Fitting a nanobody to an antitoxin SocA-like Panacea domain

This site mixes exposed aromatic rings with acidic and basic side chains, spread mostly over helices and loops. A binder must cover greasy surface without burying charged or polar groups that have no partner. The target is an antitoxin SocA-like Panacea domain-containing protein from Ponticaulis sp., and the binder is a nanobody. All structures and outcomes here come from prediction, not from experiment.

Target sequence: MRVKVPHKPIHVANAFLWKANQDGVCDIDKLKIQKLIYCLHGWTLATSGEPVVGELYQAWPYGPVLDSIYYATKRFPHNHITHFFDEFDPVDESRKAFMVGADDKGFWEVFDRVWDRYKCFSGLQLSALTHADGTPWSITRAKNETYIPNELIRDHFVSLAGGVVGA

Starting nanobody: QVQLVESGGGLVQSGDSLRLSCTASGRTSSIFYMGWYRQAPGKRRELVADIIGYRKIKYADSVKGRFTISRDNTKDTVYLQMNSLKPEDTAVYYCNADEDDFDTDYWGKGTQVTVSS

Predicted complex (target, then binder):
């Protein structure tokens, strides 16, 4: 399995929104999108050793957060995400939504497993999983540090591969 | 509930300074995020500056070096010192606060800042 260079967080978010639309899952809110990307990031680190996104997670009070996704979700007046995240395309000077290309087989193999494992959890349930004692988030919070090291995330998800349900 | 009240807007000339303040009242103990956004007519609301907790500060590129955000030690009030104001800073400025849960994104009613040349 080949993992390409880290993706932009909004491209990964759009992949989840696209998949949710295909599967009729209508509960993707601001919290759930953050946690789904986090789980994908952790399992990608555990399976390939490489991060799926280039941005470091931060240990906010309500869990691991990518601040780029936090700001991108500010445009939605309520908790639910109603549109794909767009960005400026300098080629034709328009705003377009992009996601991870279908040819990135390594990404989609991990993505599909993550989606199937976590799609039925609410954002609140996923947040509770990331707040448990011994998680990368809880360790980082206990040290009063802002950024969650990717190595800590990887080691945690490697330990989950040993047969314990969690995130 | 949390209520956000902005003050300090007005009409000024290019090069002038203004100081905006935003005070949160009500059940404010869980507020982790406070920030300033602005919206000019026909444009999307954009981040100006924010503070997460006491120490992570972010500025929009267009205001770096001219604007300074600060938050008092009680976490209830955030300030935006706006120096060297330009006509392109003309907008309605909104205070925003977020709690450490996932269903509370509070916005003030906004305060008009108008910078004439």
């Amino acid at each position: 399995m080949r993992v390409k260079v880290p993706h932009k967080p909004i491209h990964v978010a759009n992949a989840f929104l696209w998949k949710a639309n295909q599967d009729g899952v209508c509960d993707i809110d601001k919290l759930k999108i953050q946690k789904l990307i986090y789980c994908l990031h952790g399992w990608t680190l555990a399976t390939s050793g490489e991060p799926v996104v280039g941005e470091l997670y931060q240990a906010w009070p309500y869990g691991p957060v990518l601040d780029s996704i936090y700001y991108a979700t500010k445009r939605f007046p309520h908790n639910h995400i109603t549109h794909f995240f767009d960005e400026f395309d300098p080629v034709d000077e328009s705003r377009k939504a992009f996601m991870v290309g279908a040819d990135d087989k390594g990404f989609w193999e991990v993505f599909d497993r993550v989606w199937d494992r976590y799609k039925c959890f609410s954002g609140l349930q996923l947040s509770a999983l990331t707040h448990a004692d011994g998680t990368p988030w809880s360790i980082t919070r206990a040290k009063n540090e802002t950024y969650i090291p990717n190595e800590l995330i990887r080691d945690h998800f490697v330990s989950l591969a040993g047969g314990v349900v969690g995130a | 509930q949390v209520q956000l009240v902005e003050s300090g807007g007005g009409l000024v000339q290019s090069g002038d300074s203004l100081r905006l303040s935003c005070t949160a009242s009500g059940r404010t103990s869980s507020i982790f995020y406070m920030g300033w956004y602005r919206q000019a007519p026909g444009k999307r609301r954009e981040l100006v500056a924010d503070i997460i907790g006491y120490r992570k500060i972010k500025y929009a590129d267009s205001v770096k070096g001219r604007f300074t955000i600060s938050r008092d030690n009680t976490k209830d009030t955030v300030y935006l010192q706006m120096n060297s104001l330009k006509p392109e800073d003309t907008a309605v400025y909104y205070c925003n606060a977020d709690e450490d849960d996932f269903d509370t994104d509070y916005w003030g009613k906004g305060t008009q800042v108008t910078v004439s040349s």

Numbering is sequential along each chain rather than following an antibody scheme. Substitutions are always in the binder, and each design is built on and compared with the running best, initially the starting nanobody.

Problem. Is the R55G variant, altered in CDR2, predicted to be the better binder?

Solution. No, it is predicted to be comparable. Arg55 hydrogen-bonds to target Thr146, while glycine makes no lasting contact, so that bond seems dispensable.

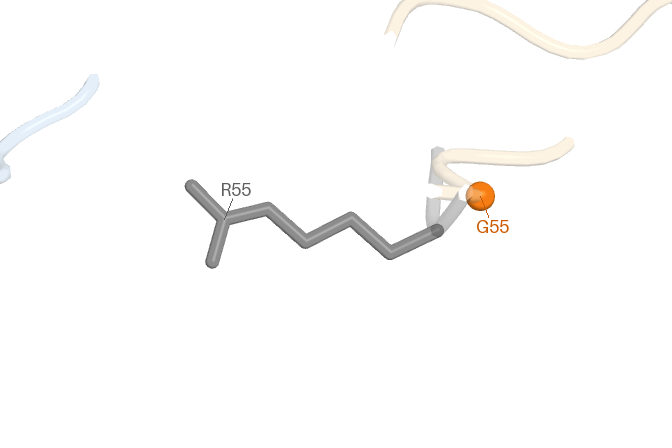
R55G, with the old binder overlaid on the new pose, the old side chain gray and the new orange; target residues, blue in close-ups, are too distant to appear. The close-ups each come from a single predicted structure, whose polar contacts are dashed; the description keeps to bonds found in a majority of the models.

Problem. If we introduce K58W in CDR2, should we expect improvement?

Solution. No, expect a decline. Lys58 lies against target Tyr71, whereas the tryptophan design cannot be placed reliably, leaving its contacts unknown. A rigid double ring may not fit where a flexible chain does.

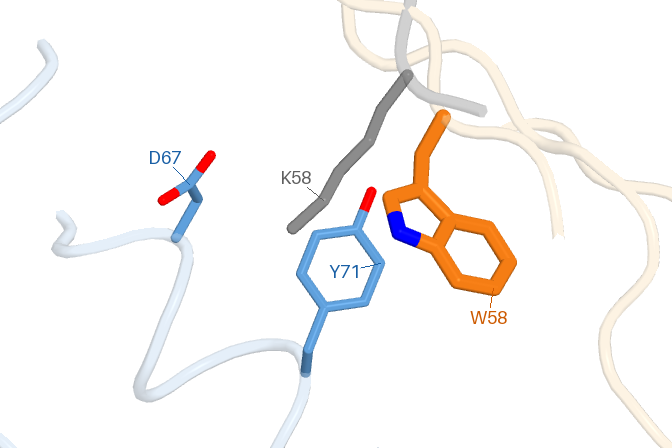
K58W with target Asp67 and Tyr71.

Problem. Is F32V, in CDR1, predicted to bind more strongly?

Solution. No, it appears comparable. Phe32 rests on target Trp60 and Pro61, while valine meets target Tyr62 instead. Elsewhere, binder Arg55 gains a hydrogen bond, but binder Tyr33, Arg44 and Asp100 lose contacts. A smaller nonpolar side chain seems adequate.

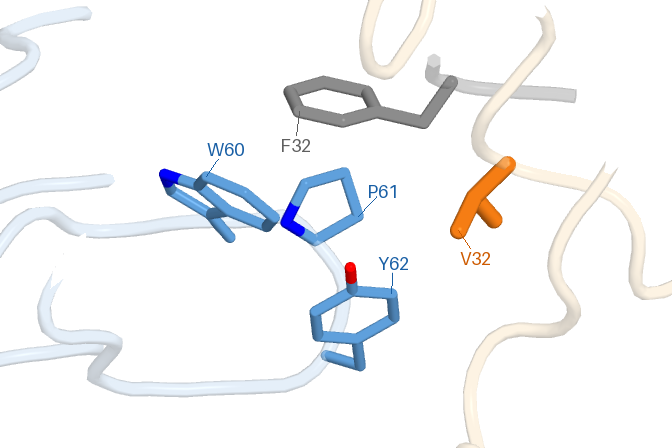
F32V with target Trp60, Pro61 and Tyr62.

Problem. Does I52T, in CDR2, give a better predicted binder?

Solution. No, the prediction is similar. Ile52 touches target Trp60, and the smaller, more polar threonine does not. Binder Tyr33 trades target Tyr71 for Trp60, and binder Tyr54 hydrogen-bonds to target Arg141, possibly compensating.

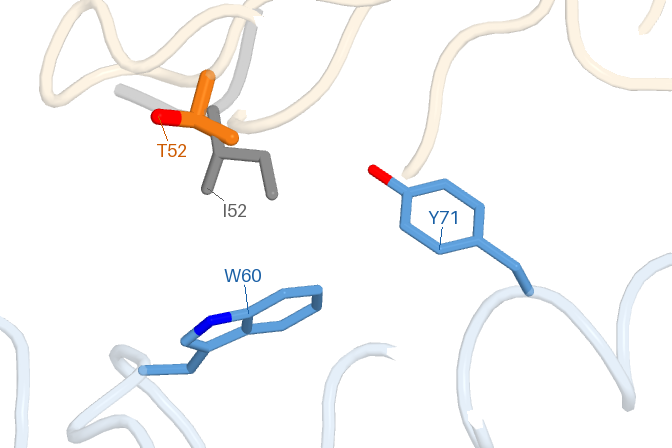
I52T with target Trp60 and Tyr71.

Problem. Should we expect improvement from combining Y54K in CDR2 with F102G in CDR3?

Solution. Yes, improvement is expected, and this becomes the running best. Neither Tyr54 nor Lys54 engages the target consistently. Phe102 lies against target Leu31 and makes a backbone hydrogen bond to target Asn79, whereas glycine only grazes target Leu31 and Tyr62. Binder Tyr33 leaves target Tyr71, binder Asp105 loses its salt bridge, and binder Asp103 approaches the like-charged target Asp29. These contacts do not explain the gain, and neither substitution can be credited alone.

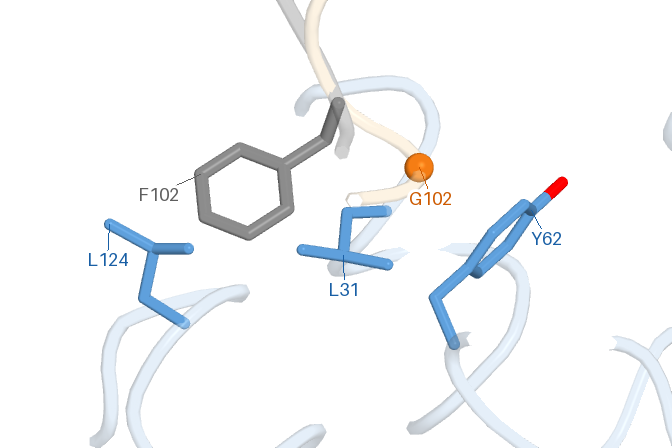
F102G with target Leu31, Tyr62 and Leu124.

Problem. Is D101E, in CDR3, predicted to strengthen binding?

Solution. No, it appears much the same. Aspartate brushes target Tyr62, and the longer glutamate also skims target Leu31, neither offering a complementary charge. Binder Asp103 and Asp105 gain polar contacts while binder Asp100 leaves target Pro61, with no net benefit.

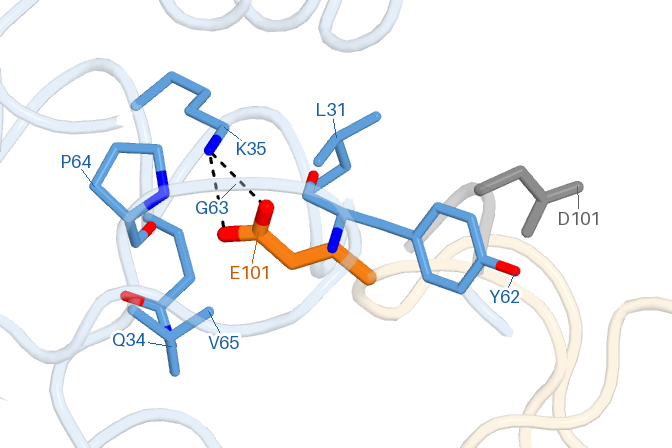
D101E, with the old binder overlaid on the new pose, near target residues including Leu31, Lys35 and Tyr62.

Problem. Is the D50I variant, altered in CDR2, predicted to be the better binder?

Solution. No, it is predicted to be far worse. Asp50 both touches and hydrogen-bonds to target Tyr71. Isoleucine's side chain cannot accept that bond, a plausible cause, although this design's pose is too uncertain to interpret.

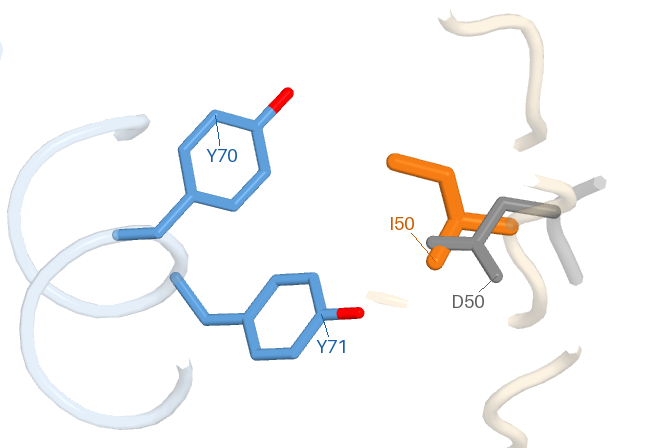
D50I with target Tyr70 and Tyr71.

Problem. If we introduce Y33W in CDR1, should we expect improvement?

Solution. No, expect a decline. Tyr33 sits against target Tyr70 and Lys74, while tryptophan contacts target Trp60, Pro61 and Tyr62 instead. Binder Asp105 regains its salt bridge, but the larger ring perhaps fits poorly beside the target helix.

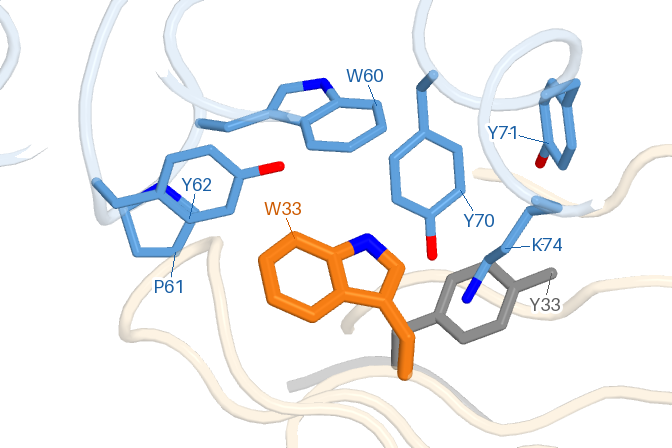
Y33W with target Trp60, Pro61, Tyr62, Tyr70, Tyr71 and Lys74.

Problem. Is D103N, in CDR3, predicted to bind more strongly?

Solution. No, it appears comparable. Asparagine replaces the like-charge pairing with target Asp29 by a hydrogen bond, touches target Leu31 and Asn79, and bonds to Asn79 through the backbone. Binder Asp100 leaves target Pro61. Removing the charge seems insufficient.

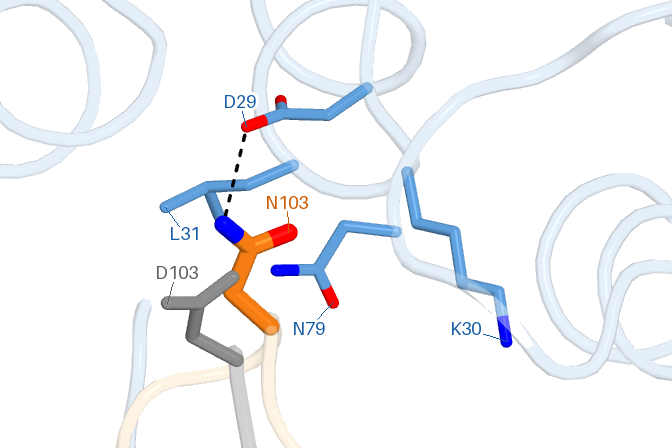
D103N with target Asp29, Lys30, Leu31 and Asn79.

Problem. Does D103L, at the same position, give a better predicted binder?

Solution. Yes, it is predicted to be better and becomes the running best. Where aspartate faces a like charge, leucine nestles against target Asp29, Leu31, Asn79 and Leu124, with a backbone hydrogen bond to Asn79. Asparagine also removes the charge and makes that bond, so the advantage probably comes from nonpolar contact with the target leucines.

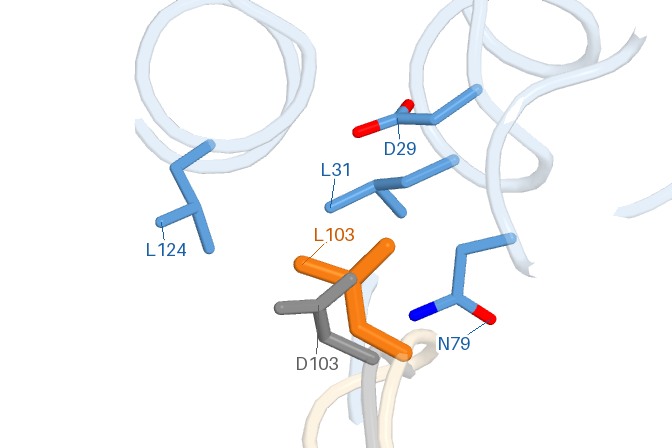
D103L with target Asp29, Leu31, Asn79 and Leu124.

Problem. Should we expect improvement from R55Q in CDR2?

Solution. No, expect no meaningful change. Arg55 has no persistent target partner in the running best, and glutamine finds none. As with glycine, losing this charge seems to matter little.

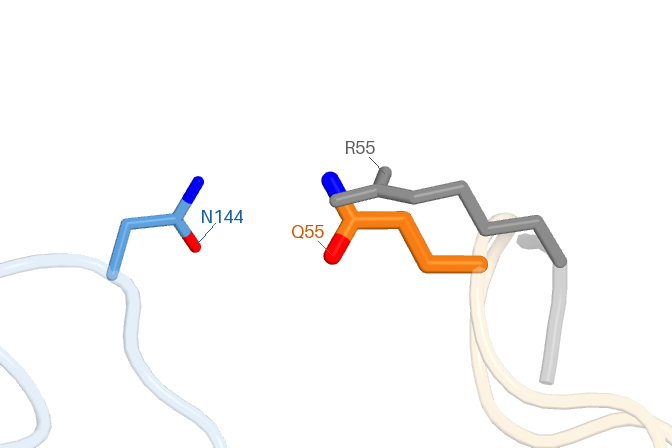
R55Q with target Asn144.

Problem. Is Y33I, in CDR1, predicted to strengthen binding?

Solution. Yes, it appears to bind more strongly and becomes the running best. Isoleucine keeps tyrosine's contact with target Tyr70 and exchanges target Lys74 for Trp60. Binder Tyr37 reaches target Tyr71 and binder Asp105 pairs with target Lys74, while binder Phe32 and Leu103 lose contact with target Tyr62 and Asp29, respectively. Tryptophan also restores the salt bridge, so the likelier explanation is a compact side chain fitting between the target's rings.

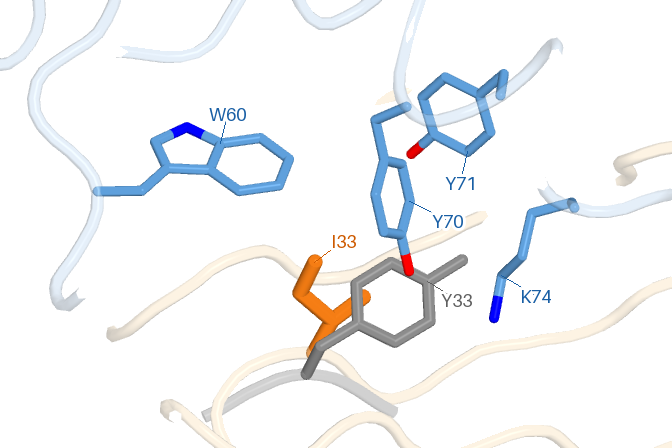
Y33I with target Trp60, Tyr70, Tyr71 and Lys74.

Problem. Is a design combining F32N in CDR1 with I52T in CDR2 predicted to be the better binder?

Solution. No, it is predicted to be worse. Both original side chains cover target Trp60, but asparagine merely grazes target Pro61 and threonine makes no stable contact. Binder Leu103 regains target Asp29, but binder Tyr37 leaves target Tyr71 and binder Asp98 loses its salt bridge to target Lys74. I52T alone is tolerated in the starting nanobody, so the cost may come from Asn32 or from making both positions polar.

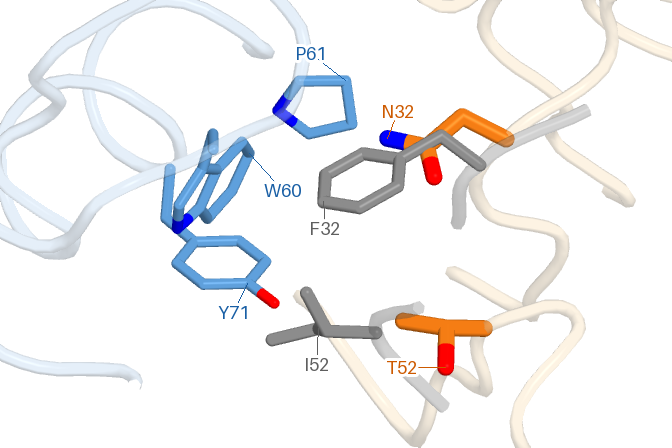
F32N and I52T with target Trp60, Pro61 and Tyr71.

Problem. If we introduce D105G in CDR3, should we expect improvement?

Solution. No, expect little change. Glycine gives up the salt bridge to target Lys74, perhaps cheaply because binder Asn96 and Asp98 still engage that lysine.

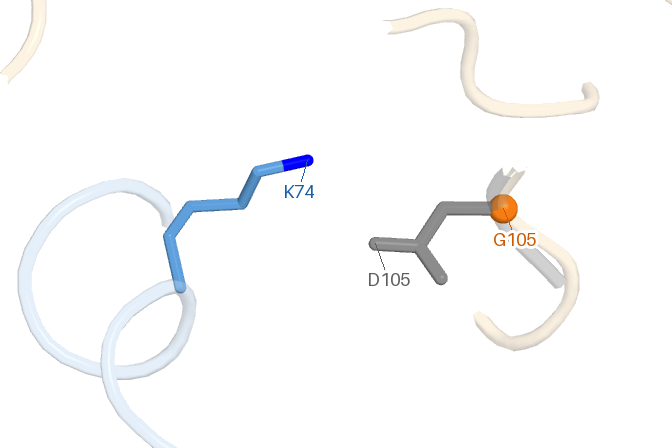
D105G with target Lys74.

Problem. Are N96R and D100T together, both in CDR3, predicted to strengthen binding?

Solution. No, binding appears far weaker. Asn96 hydrogen-bonds to target Lys74, whereas arginine bonds to target Tyr70 and brings positive charge near the lysine. Threonine retains aspartate's contact with target Pro61, and binder Leu103 loses packing against target Asn79. Repulsion is a plausible cause, but neither substitution is tested separately.

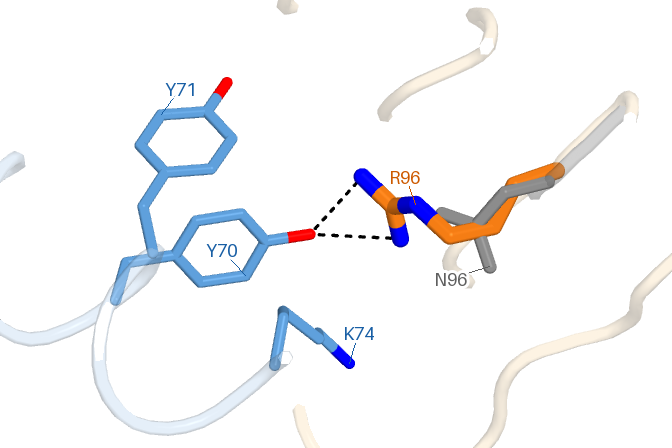
N96R with target Tyr70, Tyr71 and Lys74.

Problem. Does I52V, in CDR2, give a better predicted binder?

Solution. No, the prediction is comparable. Valine, one carbon smaller, still reaches target Trp60, though binder Tyr37 leaves target Tyr71. Exact size seems unimportant here.

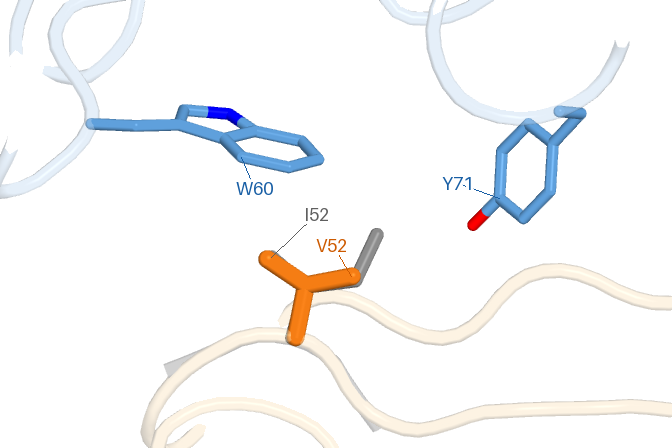
I52V with target Trp60 and Tyr71.

Problem. Should we expect improvement from D105E in CDR3?

Solution. No, expect no real difference. Glutamate keeps the salt bridge to target Lys74 and adds another to target Lys30. Together with the glycine result, this suggests that these ion pairs contribute little, perhaps because water competes for them.

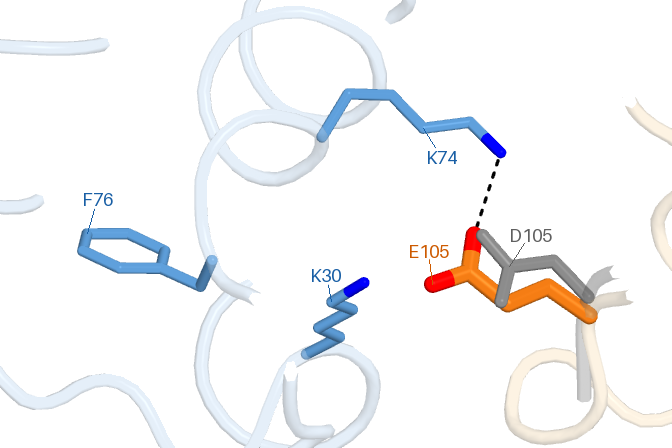
D105E with target Lys30, Lys74 and Phe76.

Problem. Is D50I, in CDR2, predicted to strengthen binding in the present running best?

Solution. No, binding again appears far weaker. Isoleucine touches target Tyr71 but loses aspartate's hydrogen bond, and binder Tyr37 also parts from that ring. Nonpolar contact apparently cannot replace a polar partner for the tyrosine.

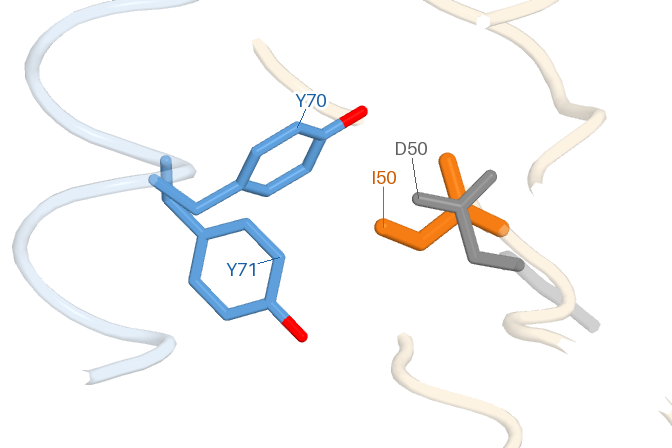
D50I with target Tyr70 and Tyr71.

The best design overall carries Y33I, Y54K, F102G and D103L. It is predicted to bind far better than the start, and its interface is modelled with confidence.

Final nanobody: QVQLVESGGGLVQSGDSLRLSCTASGRTSSIFIMGWYRQAPGKRRELVADIIGKRKIKYADSVKGRFTISRDNTKDTVYLQMNSLKPEDTAVYYCNADEDDGLTDYWGKGTQVTVSS

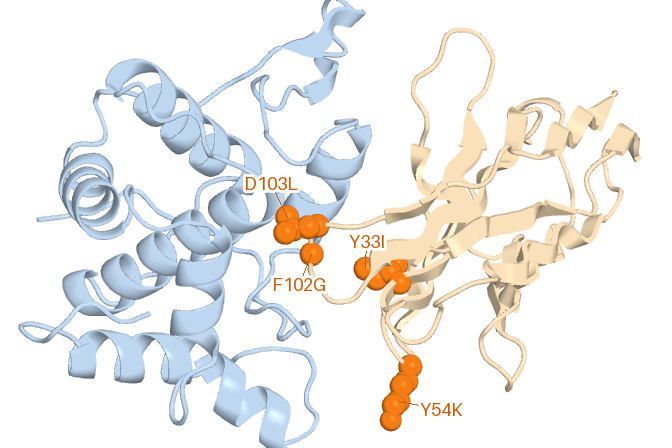
The final complex, with the target pale blue, the binder pale orange and side chains that differ from the start as orange spheres.

The predictions favor polar partners along the target helix: binder Asp50 for target Tyr71, and binder Asn96 and Asp98 around target Lys74, although Asp98 is never varied. They favor slender Lys58 beside target Tyr71, compact nonpolar Ile33 between target Trp60 and Tyr70, and nonpolar Leu103 against target Leu31. Binder Lys54 and Gly102 are supported only as a pair, while positions 55, 101 and 105 tolerate the changes tried. The predictions argue against isoleucine at binder position 50, tryptophan at 33 or 58, polar residues at both 32 and 52, and, tentatively, positive charge beside target Lys74.